# Reading a minibinder interface on a beetle phosphatase

The surface this binder covers has a greasy helix, a patch of loops rich in aromatic side chains, and several positive charges along its edge. It belongs to a protein from Chrysomeloidea beetles that contains a tyrosine-specific protein phosphatase domain, and the sequence shown may be only part of that protein.

Target: MKRSTGKFFYFLTFLRLMLSNDPITPYAPWFYTWVEHGQLAAFAWPQTKGNLTYMWNDGIRHIITLSPEKIPDLTDTEFERTYIPIPECHAPTIEDIFKFISTIQFCKKRGLPVGVHCRMGLGRTGVMVAVYLMYFHGMEPIQALRNLRYLRPGSVDSEVQEKCVLEYRPNAKISNDNRIQKITKEGNHLLSLLRGDNRTGVLGPPRKWDIAGISEC

Starting binder: MTEEEFEYLLRLMEQFSEFFKRHPESVAEYGATHMPKEDLSPEDQIAFYKLHLDLQEAIKIYDASQ

Every structure and outcome here is computed, and none comes from a binding measurement.

The 66-residue binder has three helices, with a loop between the second and third. Helix 1 lies against the target's helix, around Phe8, Phe11 and Leu15. The loop passes the target's Asn21 and Trp30. Helix 3 runs from the target's Phe31 and Met120, past Arg119 and Lys70, to Leu19 and Arg16. Each variant is made from the best design so far and compared with it.

## Y49M

The binder's Tyr49, on helix 3, rests against the target's Trp30, Phe31, Ala44 and Met120. With methionine there, the design is about as likely to bind, by the model, and tyrosine stays. Met49 still reaches Trp30 and Phe31, though it loses the other two. A flexible hydrophobic chain seems able to do most of the ring's work.

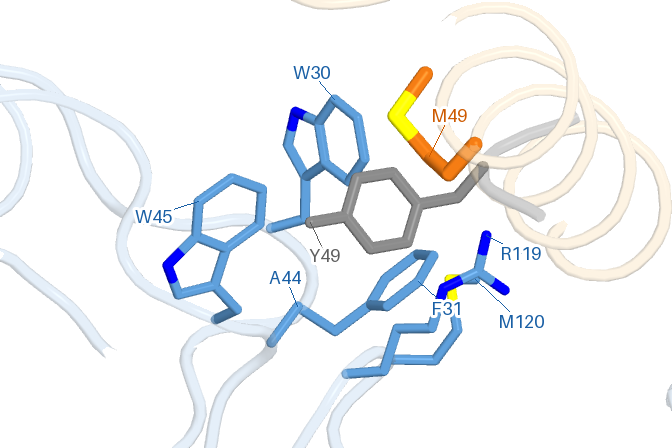
Y49M near the target's Trp30, Phe31, Ala44 and Met120, with the old side chain gray, the new one orange and target residues blue. Throughout, dashed lines are the polar contacts of just the one model drawn; the discussion ignores those that don't recur across predictions.

## S17A + M35K

Ser17 on the binder's helix 1 touches the target's Phe11, while Met35 in the loop touches the target's Trp30, Gly201 and Val202. The model finds this variant more likely to bind, and both swaps are carried forward.

Ala17 stays against Phe11, and Lys35 has no lasting partner. The pose shifts, bringing the binder's Phe16 onto the target's Met18 and letting its His52 hydrogen-bond to the backbone of the target's Leu19. Alanine favors a helix and suits a greasy neighbor, while lysine tolerates water, but neither swap can be credited alone.

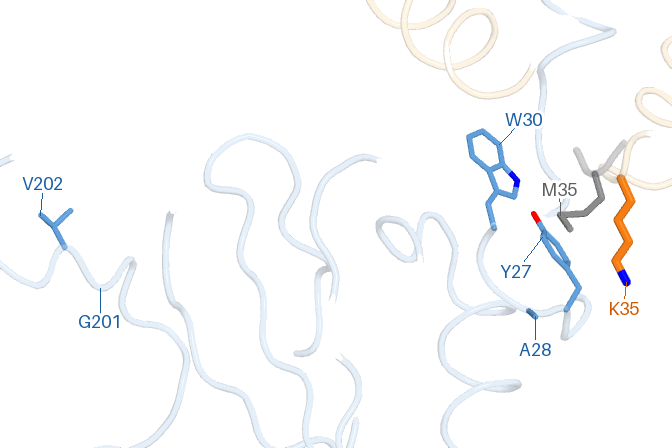
M35K with the target's Tyr27, Trp30, Gly201 and Val202.

## F16V + H34W

Phe16 on helix 1 covers the target's Phe11, Leu15 and Met18. The binder's His34, in the loop, hydrogen-bonds to the target's Asn21 and the backbone of Ser20. Replacing both makes predicted binding far less likely, and the model can no longer place the binder reliably. Valine offers less hydrophobic surface and tryptophan crowds a polar site, so either could contribute.

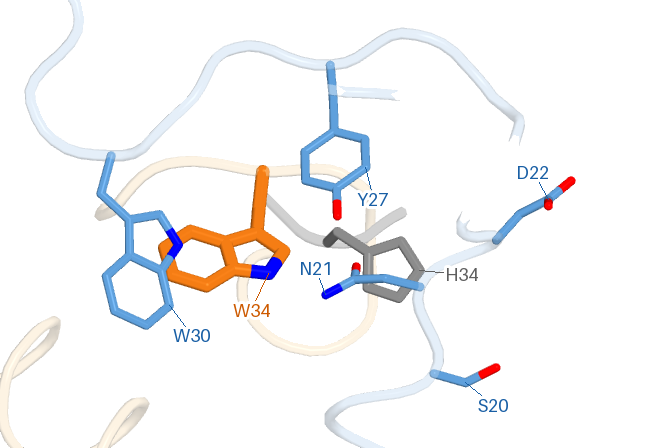
H34W with the target's Ser20, Asn21, Asp22, Tyr27 and Trp30.

## H34G

This swap removes the binder's His34 side chain, which reaches the target's Ser20 and Asn21. By the model, the variant is far less likely to bind. Gly34 only grazes the target's Met18, and the binder's Phe16 leaves that residue. In this design, the lost hydrogen bonds or glycine's extra flexibility may unsettle the loop.

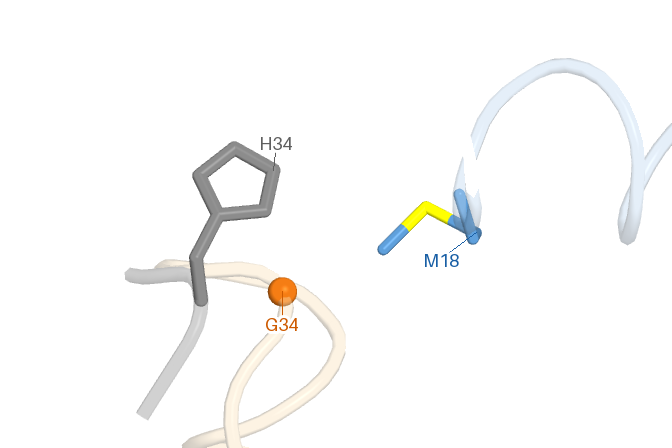
H34G near the target's Met18, with the old binder laid onto the new pose.

## Y49A + L53F

On helix 3, Tyr49 now touches the target's Trp30 and Phe31, and Leu53 touches Trp30, Trp45 and Arg119. The variant is less likely to bind in the model's estimate.

Ala49 remains beside Trp30 and Phe31. Phe53 meets Trp30, Ala44 and Met120 and makes a backbone hydrogen bond to Arg119, but gives up Trp45. The binder's Glu57 also loses its salt bridge to Arg119. Moving the bulk one turn along the helix may fit this patch poorly, though the two effects cannot be separated.

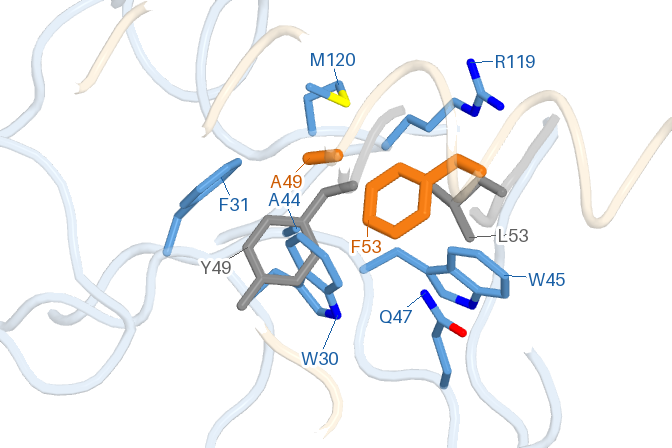
Y49A and L53F among the target's Trp30, Phe31, Ala44, Trp45, Arg119 and Met120.

## Q56I

Gln56 on helix 3 lies against the target's Leu19 and hydrogen-bonds to its backbone. Isoleucine leaves the design far less likely to bind, by the model, and no dependable pose emerges. Its branched hydrocarbon side chain cannot form that bond, so it may strand a polar backbone group without a partner.

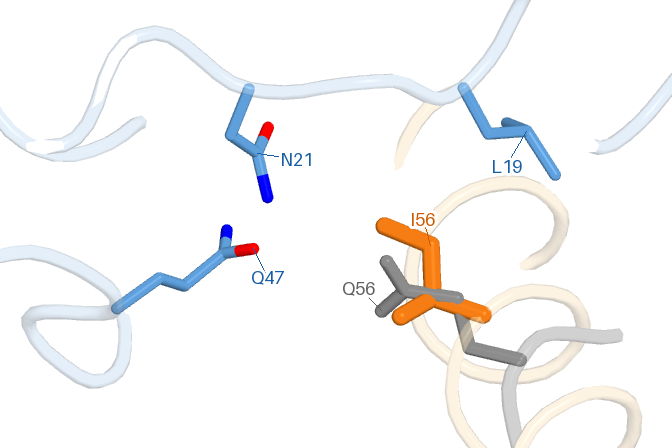
Q56I with the target's Leu19, Asn21 and Gln47.

## D54N

Asp54 on helix 3 forms a salt bridge with the target's Arg119. Asparagine has nearly the same shape but no charge, and the model rates the variant far less likely to bind. Asn54 still hydrogen-bonds to Arg119, while the binder's Glu57 loses its own bridge to that arginine. With shape so little changed, the negative charge is probably what matters.

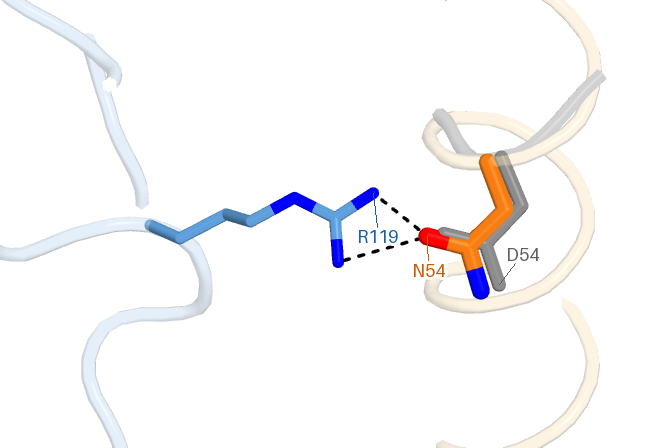
D54N beside the target's Arg119.

## E3R + L55M

Glu3, early in helix 1, has no regular contact with the target. Leu55 on helix 3 sits against the target's Leu15 and Leu19. This pair of swaps is far less likely to bind, by the model, which settles on no clear arrangement. Methionine may fit between the leucines less well, but reversing the charge at position 3 could also disturb the binder.

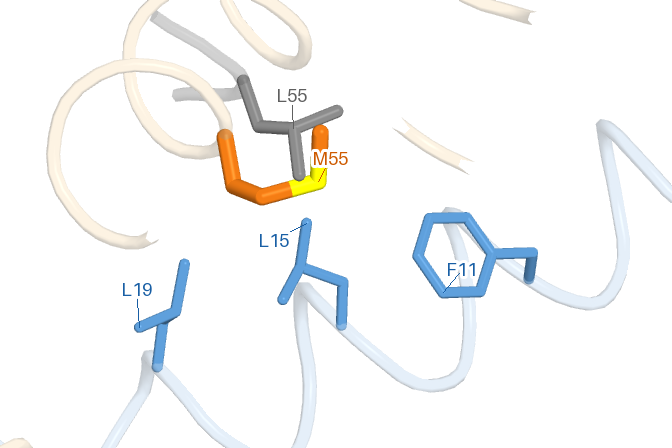
L55M with the target's Phe11, Leu15 and Leu19.

## K37L

The binder's Lys37 lies in the loop and makes no persistent target contact. With leucine, the design becomes more likely to bind, by the model, and this is the new best design so far.

Leu37 does not hold onto the target either. The gains appear elsewhere, as the binder's Phe20, His34 and Lys35 settle against the target's Phe14, Ser20 and Tyr27, respectively. The effect looks indirect, perhaps through the loop's shape or the removal of a positive charge.

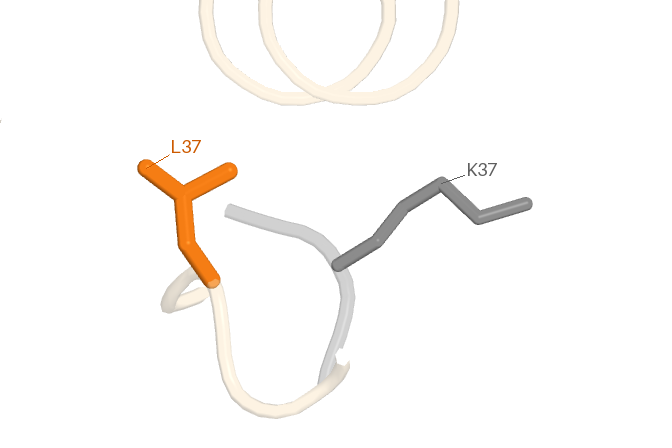
K37L, with the old binder laid onto the new pose and no target residue close enough to draw.

## K50Y

Lys50 on helix 3 places its positive charge near that of the target's Arg119. Tyrosine here makes binding far less likely in the prediction. Tyr50 lies against the target's Met120, and the binder gains contacts with Trp30 while losing some with Met18, Ser20 and Tyr27. Removing a repulsion should help, so local chemistry does not explain the result. The ring may push the binder into a poorer position.

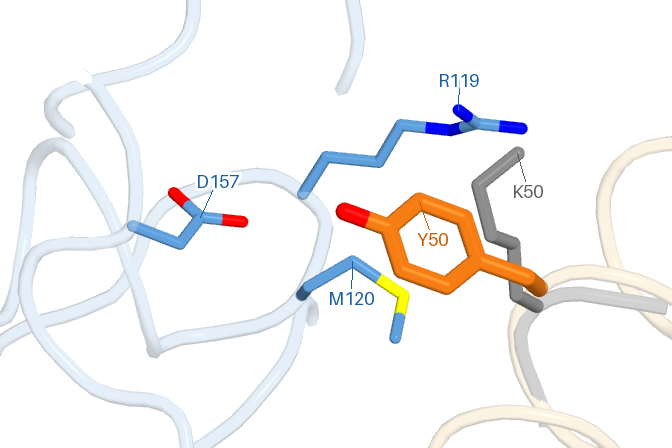
K50Y with the target's Arg119, Met120 and Asp157.

## H34G with Leu37 present

The binder's His34 now touches the target's Ser20, Asn21 and Asp22, hydrogen-bonding to the first two. This time the glycine variant is about as likely to bind, by the model, and histidine is retained.

Gly34 just brushes the target's Tyr27, and the binder's Glu57 loses its bridge to Arg119. The earlier glycine variant differs only at position 37, so Leu37 may make the loop less dependent on histidine. A swap's effect can change with its background.

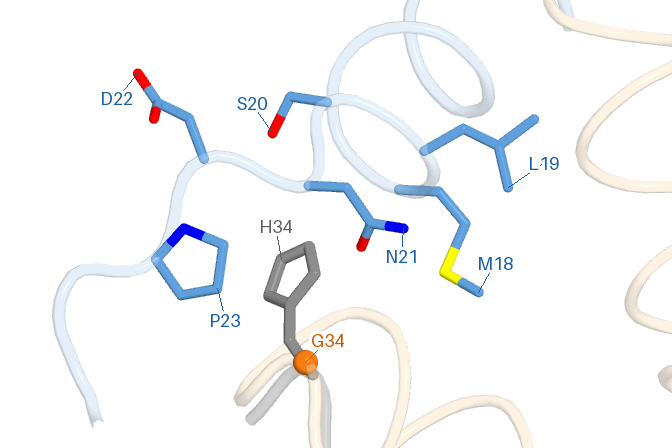
H34G beside the target's stretch from Met18 to Pro23.

## H34W

Tryptophan now replaces the binder's His34 on its own, at the same site by the target's Ser20, Asn21 and Asp22. The model judges it less likely to bind.

Trp34 hydrogen-bonds to the backbone of the target's Met18 and spreads across Leu19, Asn21, Pro23, Tyr27, Gln47 and Thr48. Meanwhile the binder's Lys35 and Pro36 leave Tyr27, and its Phe20 leaves Phe14. Since glycine is tolerated in this background, the cost probably comes from bulk displacing the neighbors.

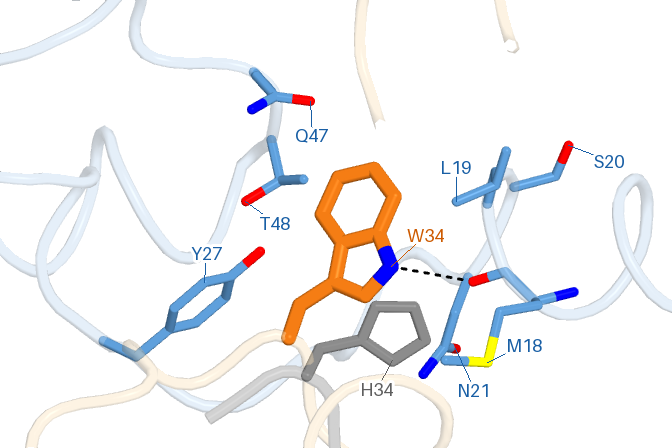
H34W among the target's Met18, Leu19, Asn21, Tyr27, Gln47 and Thr48.

## L55P

Proline replaces the binder's Leu55, which meets the target's Leu15 and Leu19 from within helix 3. By the model, binding becomes far less likely, and the binder's position is uncertain. Proline lacks the backbone NH that a helix needs, so it probably distorts helix 3 as well as shrinking the hydrophobic contact.

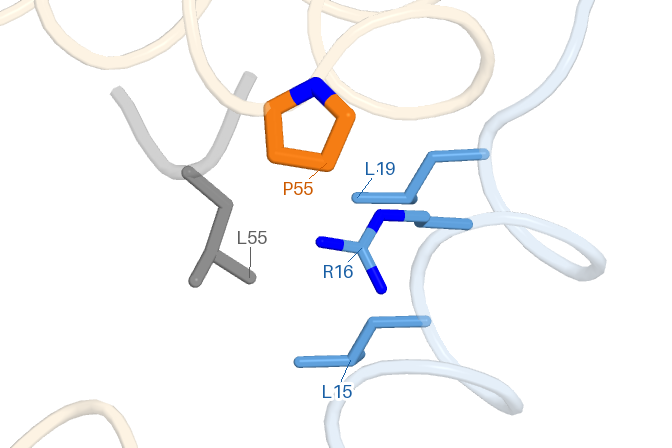
L55P near the target's Leu15, Arg16 and Leu19, with the variant laid onto the earlier design's pose.

## I46V + E57Y

On helix 3, Ile46 touches the target's Phe31 and Leu122, and Glu57 forms salt bridges with its Lys70 and Arg119. The double swap is predicted to be far less likely to bind.

Val46 keeps Phe31 but falls short of Leu122, and Tyr57 finds no stable partner. The binder's Asp54 also loses its bridge to Arg119. The lost charge pairing is a plausible cause, consistent with D54N, although valine may share the cost.

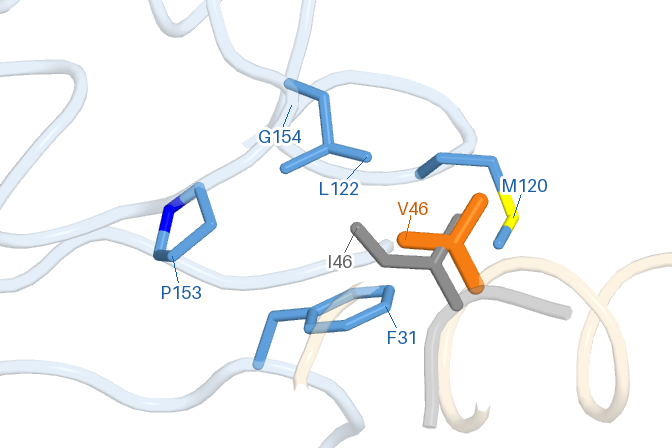
I46V with the target's Phe31, Met120, Leu122 and Pro153.

## Q45W

Gln45, early in helix 3, rests on the target's Phe31. Tryptophan makes the design less likely to bind, according to the model. Trp45 of the binder lies on the target's Trp30 instead, and the binder's loop loses contacts with Ser20 and Tyr27. The large ring seems to gain its aromatic partner at the loop's expense.

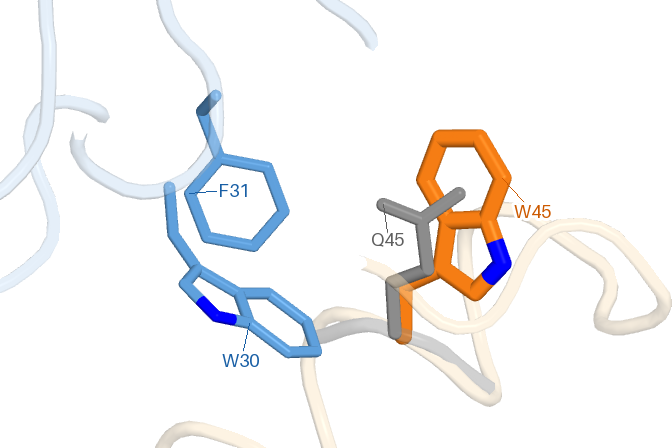
Q45W with the target's Trp30 and Phe31.

## D63E

Asp63, near the end of helix 3, pairs with the target's Arg16. Lengthening it to glutamate gives a variant that is less likely to bind, by the model. The salt bridge survives and nothing else changes, so the contacts do not explain the decline. A longer chain may cost more to hold in place.

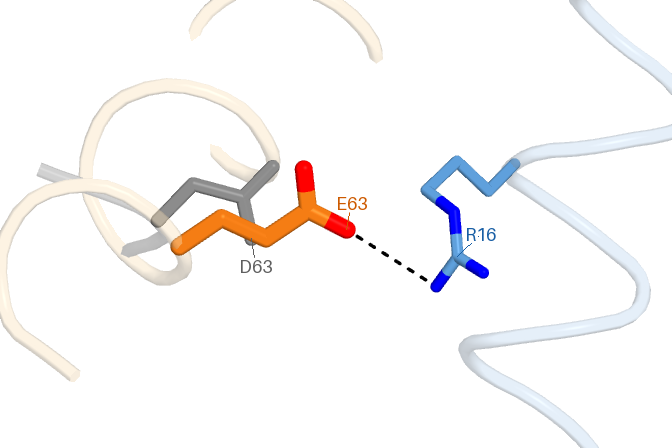
D63E beside the target's Arg16.

## E57D

The binder's Glu57 bridges the target's Lys70 and Arg119. Shortening it to aspartate gives a variant that is more likely to bind, by the model, and the swap is kept.

Asp57 preserves both salt bridges. The binder's Tyr30 and Pro36 move onto the target's Trp30 and its His34 meets Pro23, while a few contacts elsewhere lapse. The shorter acid may hold the same charges in a better geometry.

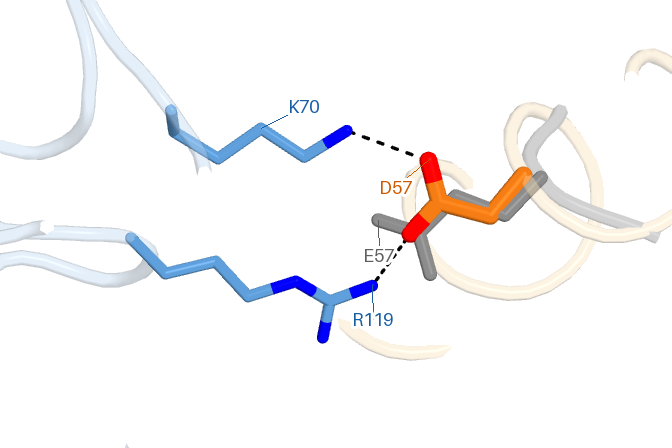
E57D with the target's Lys70 and Arg119.

## What this target wants from a binder

The best design overall combines S17A, M35K, K37L and E57D. By the model, it is far more likely to bind than the starting design, and its interface is predicted with confidence.

Final binder: MTEEEFEYLLRLMEQFAEFFKRHPESVAEYGATHKPLEDLSPEDQIAFYKLHLDLQDAIKIYDASQ

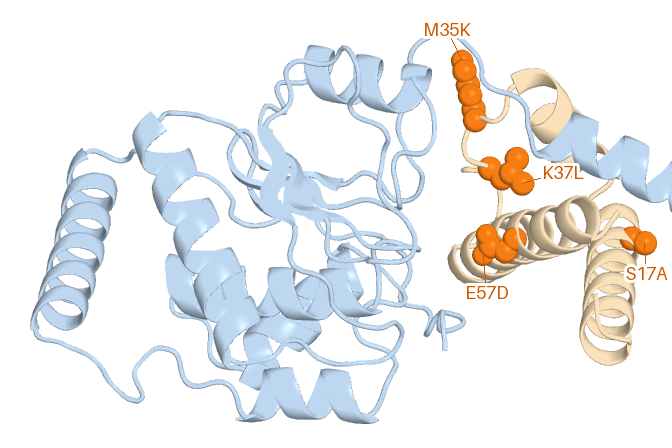
The final complex, with the target pale blue, the binder pale orange and the side chains that differ from the start as orange spheres.

The predictions favor acids facing the target's positive charges: aspartate at binder position 54 for Arg119, at 57 for Lys70 and Arg119, and at 63 for Arg16. They also favor glutamine at 56, whose hydrogen bond goes to the target's Gln47 in the final design.

Hydrophobic side chains carry much of the remaining modelled interface. The binder's Phe6, Met13, Phe16, Leu55 and Tyr62 cover the target's helix, while Ile46, Tyr49 and Leu53 meet the aromatic patch. Position 49 also accepts methionine. In the loop, leucine is favored at 37, where it ends up against the target's Trp30, and histidine at 34 matters less once that leucine is present. Ala17 and Lys35 are supported only as a pair.

The predictions argue against removing the charge at 54, placing isoleucine at 56 or putting proline within helix 3. They also disfavor large rings at 34, 45 and 50, where new contacts come at the cost of existing ones.